# Side-chain replacements in a minibinder against a general stress protein

The target was a general stress protein from Burkholderiales.

Target sequence: MTASNDHQKLFDLIKETRFGMFVHRHHDGLLHSHPLTTQNKSIDEGATLYFFVPKDGEIVRNVAADNAVNVSYANPDKDSYVSIAGRASLLEDQAKKEELFTPMAKAWFPAGVTDPNLGLLTVHIDNAEFWDVDDSKMVQIFKMMKAAVTGDTPKDMGEHKKLNIG

Starting binder sequence: SEEERRRRLLERMRIAYENAKKLREEAKRRGDYDEAEEYAYDFWIMASSLADDDPAKREIAEAGYRDLREFLREKEEARR

Modelled complex:
């Protein structure tokens, strides 16, 4: 399956920013936000974001109780912003862990890809919105929802799109 | 138990701090200051995400932050 230009653009913006603010419902009843390193190396045709976390940490427990999450990426230097609404879960997929593993991950998980506490936290993207402005923040609006229906990217307003992935 | 899980996470954070420090120092010795910076940021980000109201975990995250700040000063001085 070939990813669309919008799908590719979404992942380009995410990769450029690297760190996403992961928002989830904490067991205290409030939304908590944590910066996490996005492990994706390229476009993911399954519309999934990947993060490494310790399995015995609170994020995994809280996500098990309530899997609705948001991941936000902000890059003011590039005037780009991304909002991801999705569902998080812990994935047991050794091949995917091997694909995404890095030297920095080994610092946190010294037994490597087979470390029993290495958690692969996934966020399945239900909806994505992004704002990518060529020259000014003042032109960032929901124009891309209408442009996606017509098939053209608005040149005058920069790029702002809402993606339905699921 | 909850206390056993806390101890294991805290120990992991301490080990990760030392490992990240090694990676940063090795990159510096190779002259790769961009790679060294990446290790300092990545450690601090993860440690900050794992720190909660536990003072010991917060101390480790704060050590990462101080090391990052010190490294950034070193990197700027190396550019002169």

All structures, and all verdicts on whether binding rose, fell or held, were computed rather than measured.

1. The starting binder served as the first parent sequence. A16Y and Y39M replaced residues resting on target Trp108 and Met104, respectively. Predicted affinity worsened. No reliable binding arrangement emerged; tyrosine may have crowded Trp108, or methionine may have covered Met104 less well.

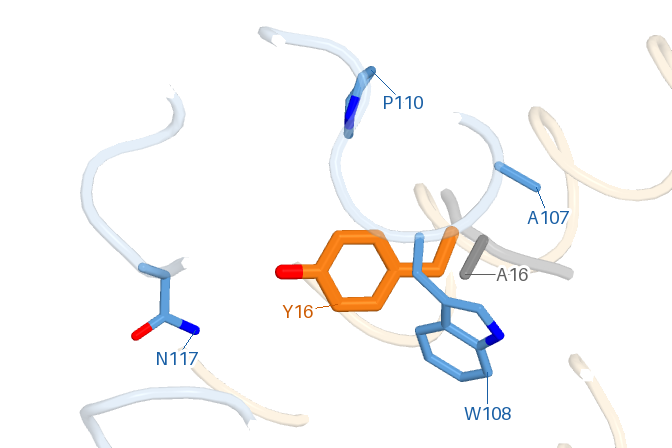
A16Y near target Trp108, with the old side chain gray, the new one orange and target residues blue. Throughout, dashed lines are the polar contacts of just the one model drawn; some don't hold up in repeat predictions, and the text doesn't count them.

2. F43N and S49F replaced a phenylalanine against target Trp108 and a serine hydrogen-bonded to target His34 and Pro35. According to the prediction, the binder became worse at holding the target. Binder Asn43 touched target Met104, and Phe49 reached target His34, Leu36, Val53 and Ile59. This packing apparently could not repay the lost aromatic contact and hydrogen bonds.

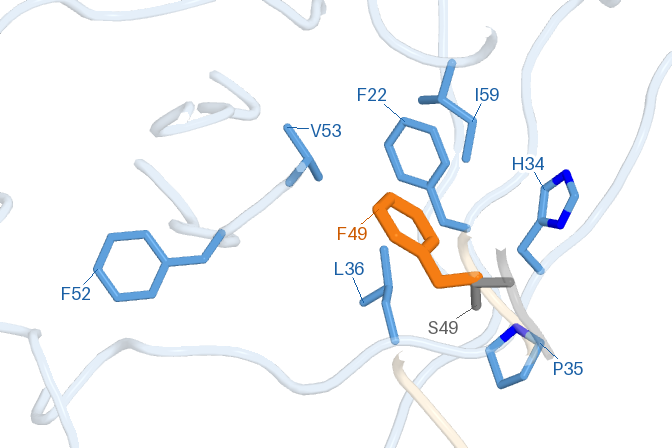
S49F near target His34, Pro35, Leu36, Val53 and Ile59.

3. R8F and A16K replaced an arginine salt-bridged to target Asp56 and the alanine on target Trp108. Versus the parent sequence, the variant was predicted to bind far worse. It could not be placed with confidence. Removing a charge pair and pushing lysine into a nonpolar contact were both plausible costs.

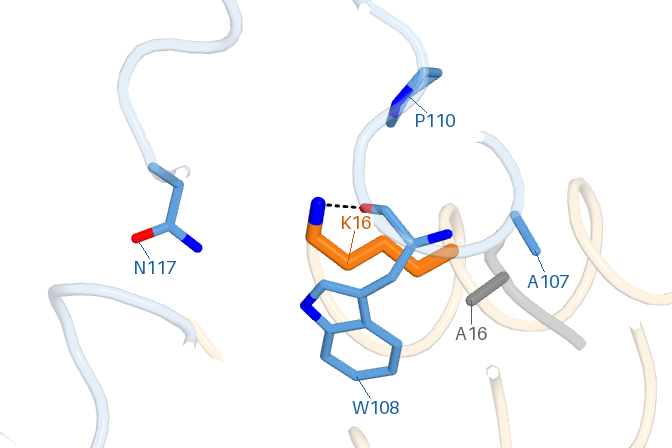
A16K near target Ala107, Trp108 and Pro110.

4. L9T, R12S and K57L came together. Binder Leu9 had touched target Pro54, Arg12 had met target Asp56 and Asn117, and Lys57 had no lasting partner. When it came to modelled binding, this set did worse. None of the new residues engaged the target consistently, suggesting that threonine and serine were too short to keep the first helix's contacts.

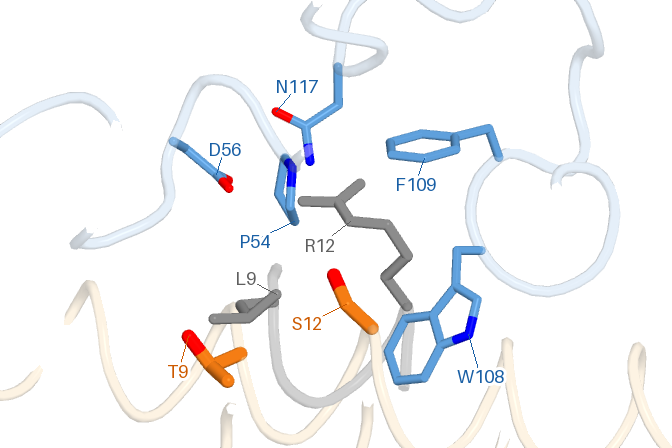
R12S and L9T near target Pro54, Asp56 and Asn117.

5. L9M, R12N and A16Q altered the binder's contacts with target Pro54, Asp56, Asn117 and Trp108. Against the target, the variant was computed to perform far worse than the parent sequence. No dependable complex was available to explain this, although neutral asparagine could not have preserved the salt bridge to Asp56.

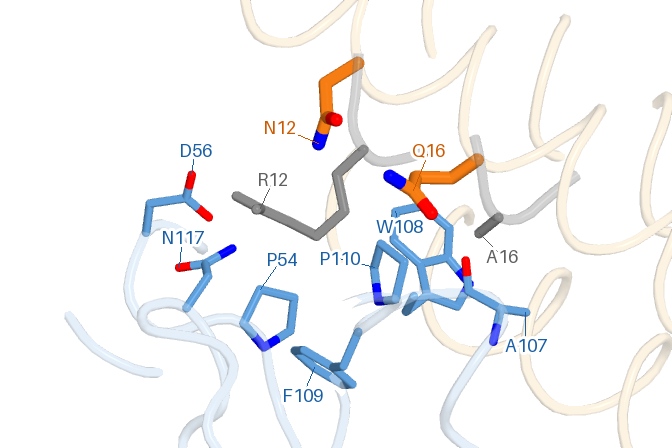
R12N and A16Q near target Asp56, Trp108 and Asn117.

6. D42I replaced an aspartate that paired with target Arg18 and touched Met104, while M46L replaced a methionine on target Trp108. Predicted affinity fell. Binder Leu46 kept its contact, and Ile42 retained Met104 and gained a backbone hydrogen bond to Trp108. Losing the salt bridge to Arg18 was a likely cost.

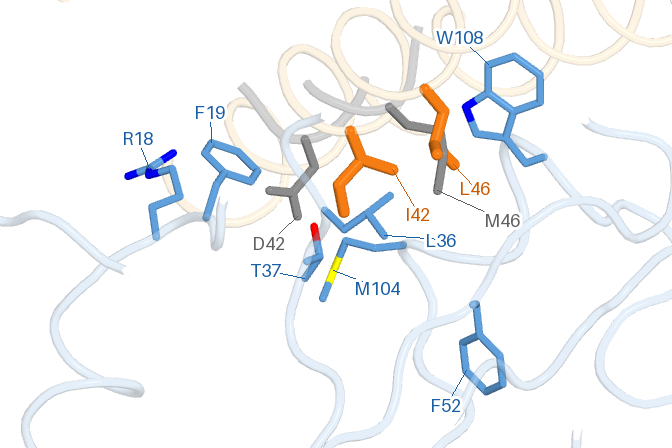
D42I and M46L near target Arg18, Met104 and Trp108.

7. R5Q replaced an arginine against target Asp56 and the similarly charged Arg61, while D42E lengthened the acid paired with target Arg18. According to the prediction, the binder held the target better, and it became the parent sequence. Binder Gln5 made no steady contact, while Glu42 kept the salt bridge and also reached target Phe19. Longer reach or reduced repulsion may have helped, even though binder Glu2 and Arg8 lost their salt bridges.

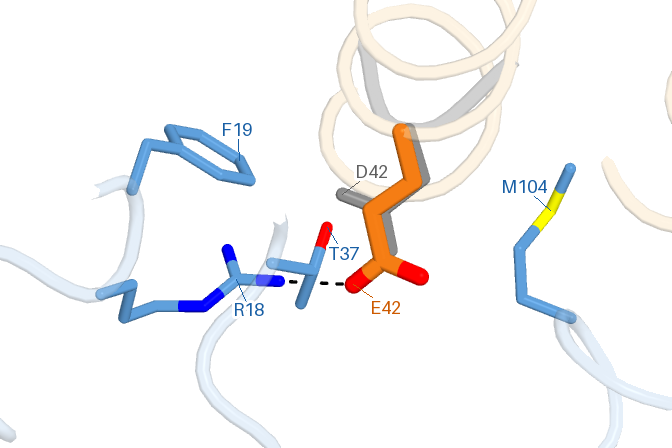
D42E near target Arg18, Phe19, Thr37 and Met104.

8. R12K and I15M replaced the arginine paired with target Asp56 and an isoleucine grazing target Pro110. Versus the parent sequence, modelled binding was worse. Binder Met15 settled against Pro110, but Lys12 lost the salt bridge. Positive charge alone seemed insufficient, perhaps because lysine lacks arginine's broad hydrogen-bonding tip.

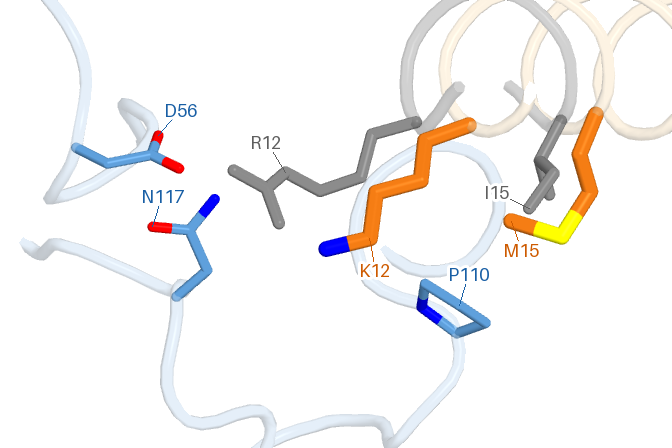
R12K and I15M near target Asp56, Pro110 and Asn117.

9. A16Q and L23V replaced the alanine on target Trp108 and a leucine on target Pro103 and Met104. With this pair, predicted binding got worse. Binder Gln16 still touched Trp108, but Val23 fell out of contact, and binder Asn19 and Ala20 lost packing. A longer residue at 16 and a shorter one at 23 may have unseated this stretch of helix.

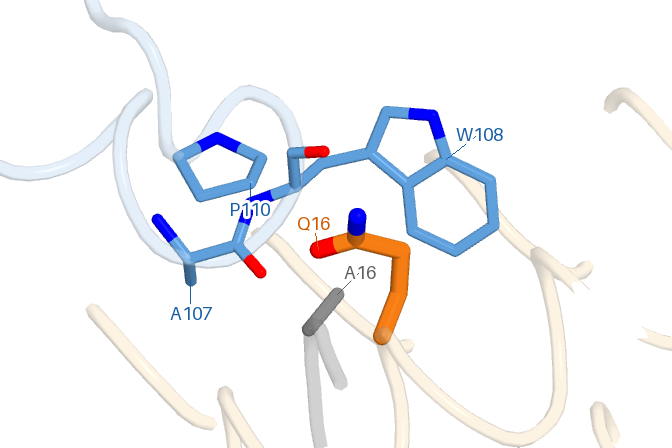
A16Q near target Ala107, Trp108 and Pro110.

10. R12K and A47I changed the partner of target Asp56 and another alanine against target Trp108. The variant performed far worse than the parent sequence in the prediction, with no credible docked structure. Since the earlier R12K variant had still docked, crowding of Trp108 by isoleucine was a reasonable suspicion.

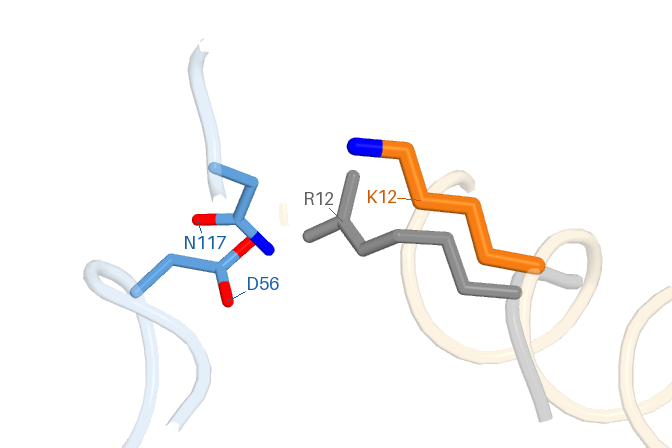
R12K near target Asp56 and Asn117.

11. E38Q, I45V and D52G replaced a glutamate paired with target Arg18, an isoleucine on target Phe19, Pro35 and Leu36, and an aspartate near target Glu58. Computed affinity was roughly maintained, and the parent sequence stayed. Binder Gln38 still touched Arg18, Val45 lost Leu36, and Gly52 had no partner. Relief of repulsion from Glu58 may have offset the losses.

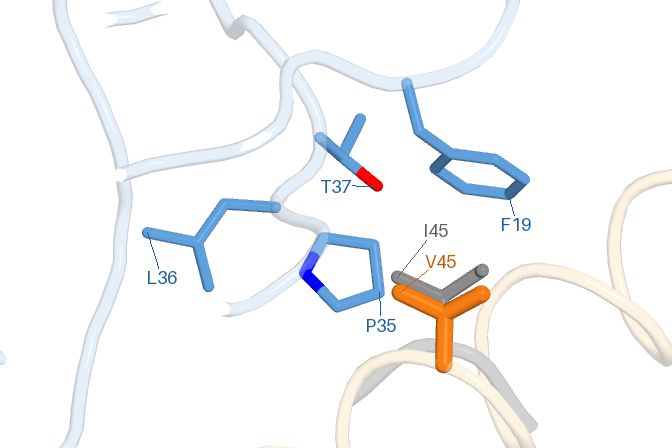
I45V near target Phe19, Pro35 and Leu36.

12. I45V and D52G returned alongside Y41Q, which replaced a tyrosine on target Phe19. According to the prediction, the binder held the target better, and all three replacements were carried forward. Binder Gln41 stayed on Phe19, and Val45 kept all of isoleucine's partners. Comparison with trial 11 pointed toward glutamine at 41, without isolating it, since position 38 also differed.

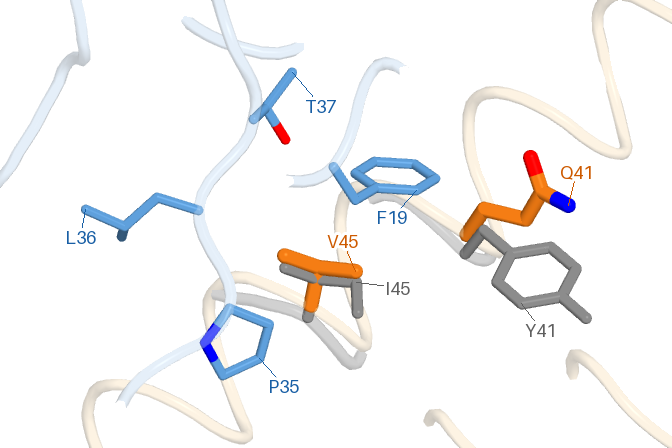
I45V and Y41Q near target Phe19, Pro35 and Leu36.

13. L23S, E38W and A47W replaced the leucine on target Pro103 and Met104, a glutamate now only brushing target Arg18, and an alanine on target Trp108. Versus the parent sequence, the variant was expected to bind far worse. Its placement was uncertain, but lost nonpolar packing and the bulk of the tryptophans were plausible causes.

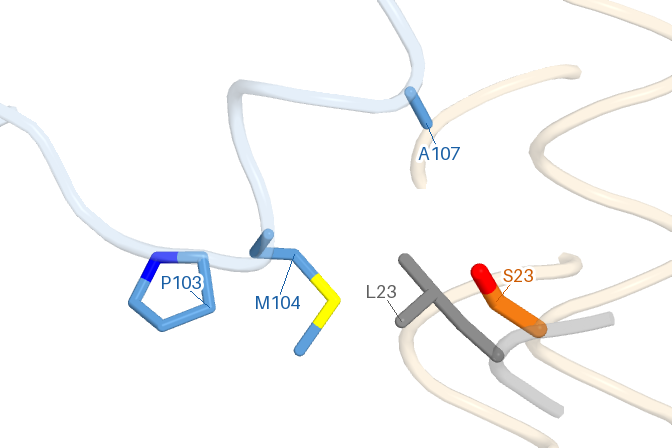
L23S near target Pro103, Met104 and Ala107.

14. I15E replaced the isoleucine skimming target Pro110, while A16S and M46F changed residues on target Trp108. Here, modelled binding got far worse. Binder Ser16 kept Trp108 and Phe46 added target Phe52 and Phe109, but Glu15 found no partner. Binder Asn19, Ala20 and Leu23 lost interactions, suggesting that the first helix had been displaced.

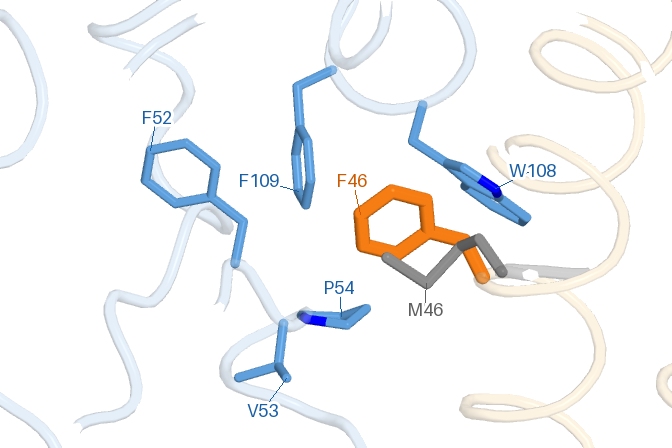
M46F near target Phe52, Trp108 and Phe109.

15. Q5R and E38Q replaced residues in marginal contact with target Arg61 and Arg18, respectively. The variant was predicted to outperform the parent sequence and took its place. Binder Gln38 lay against Arg18, and Arg12 gained target Phe109. The restored Arg5 again sat near the positive Arg61, so the contacts explained the gain only partly and cast doubt on reduced repulsion as the reason in trial 7.

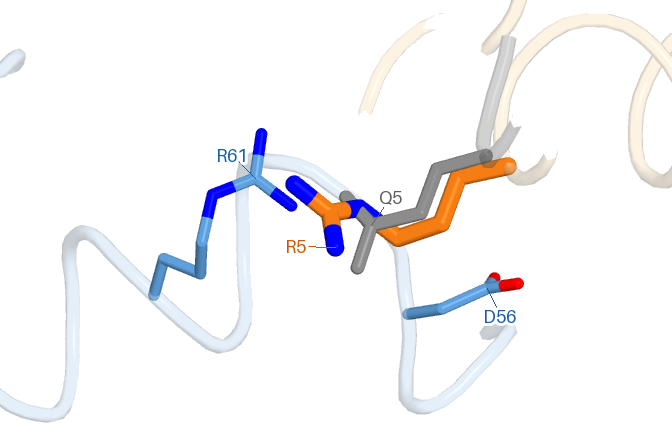
Q5R near target Asp56 and Arg61.

16. A56E and R69Q changed residues in the binder's third helix that had no regular contact with the target. Predicted affinity stayed about level, and neither was kept. The new residues also stayed clear of the target, which probably explained the result.

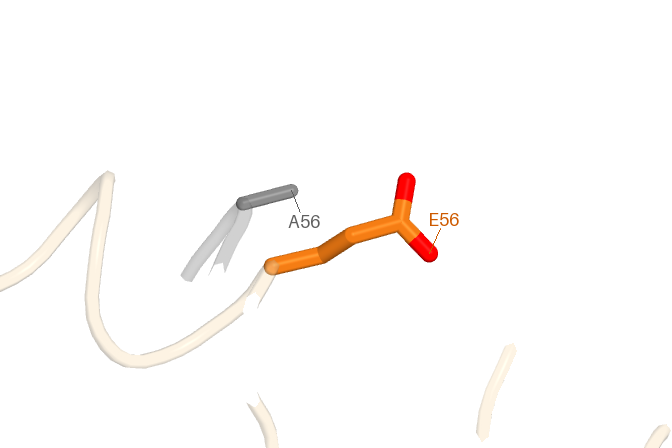
A56E, with no target residue close enough to draw.

17. V45F, M46F and L50V replaced the valine on target Phe19, Pro35 and Leu36, the methionine on target Trp108, and a leucine on target Pro54 and Trp108. According to the prediction, the binder became worse at holding the target. Binder Val50 kept its partners and Phe46 reached additional ones, but Phe45 lost Leu36. Binder Arg12 also traded target Trp108, Phe109 and Asp115 for Asp56, hinting that the added rings shifted the fit.

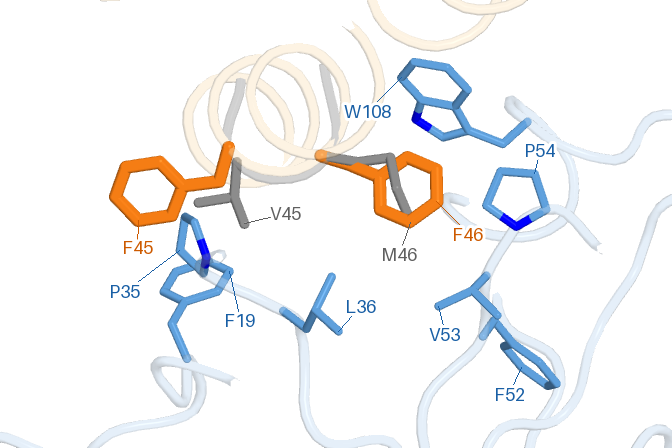
M46F and V45F near target Phe19, Pro35, Leu36 and Trp108.

The best design came from trial 15 and carried E38Q, Y41Q, D42E, I45V and D52G, with Arg5 restored. It was predicted to bind far better than the starting binder, through a confidently modelled interface.

Final sequence: SEEERRRRLLERMRIAYENAKKLREEAKRRGDYDEAEQYAQEFWVMASSLAGDDPAKREIAEAGYRDLREFLREKEEARR

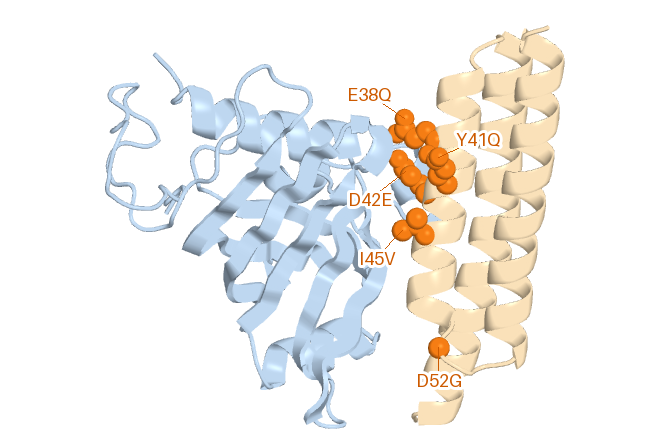
The final complex, with the target pale blue, the binder pale orange and side chains that differ from the start as orange spheres.

The predictions favored a close nonpolar fit around target Trp108, supplied by binder Met13, Ala16, Phe43, Met46, Ala47 and Leu50. Beside it, binder Ala20, Leu23 and Tyr39 covered the target's Pro103 and Met104 patch. Binder Arg12, Asn19 and Ser49 hydrogen-bonded to the target backbone, and Arg12 also paired with target Asp115. Around target Arg18 and Phe19, the favored combination was a long acid at binder position 42, glutamines at 38 and 41, and a compact nonpolar residue at 45.

The predictions disfavored variants that replaced binder Arg12 or Ala16, enlarged Ala47, shortened Leu23, removed the acid at 42, or put phenylalanine at 45, 46 or 49. Because every trial combined replacements, these preferences for individual positions remained inferences.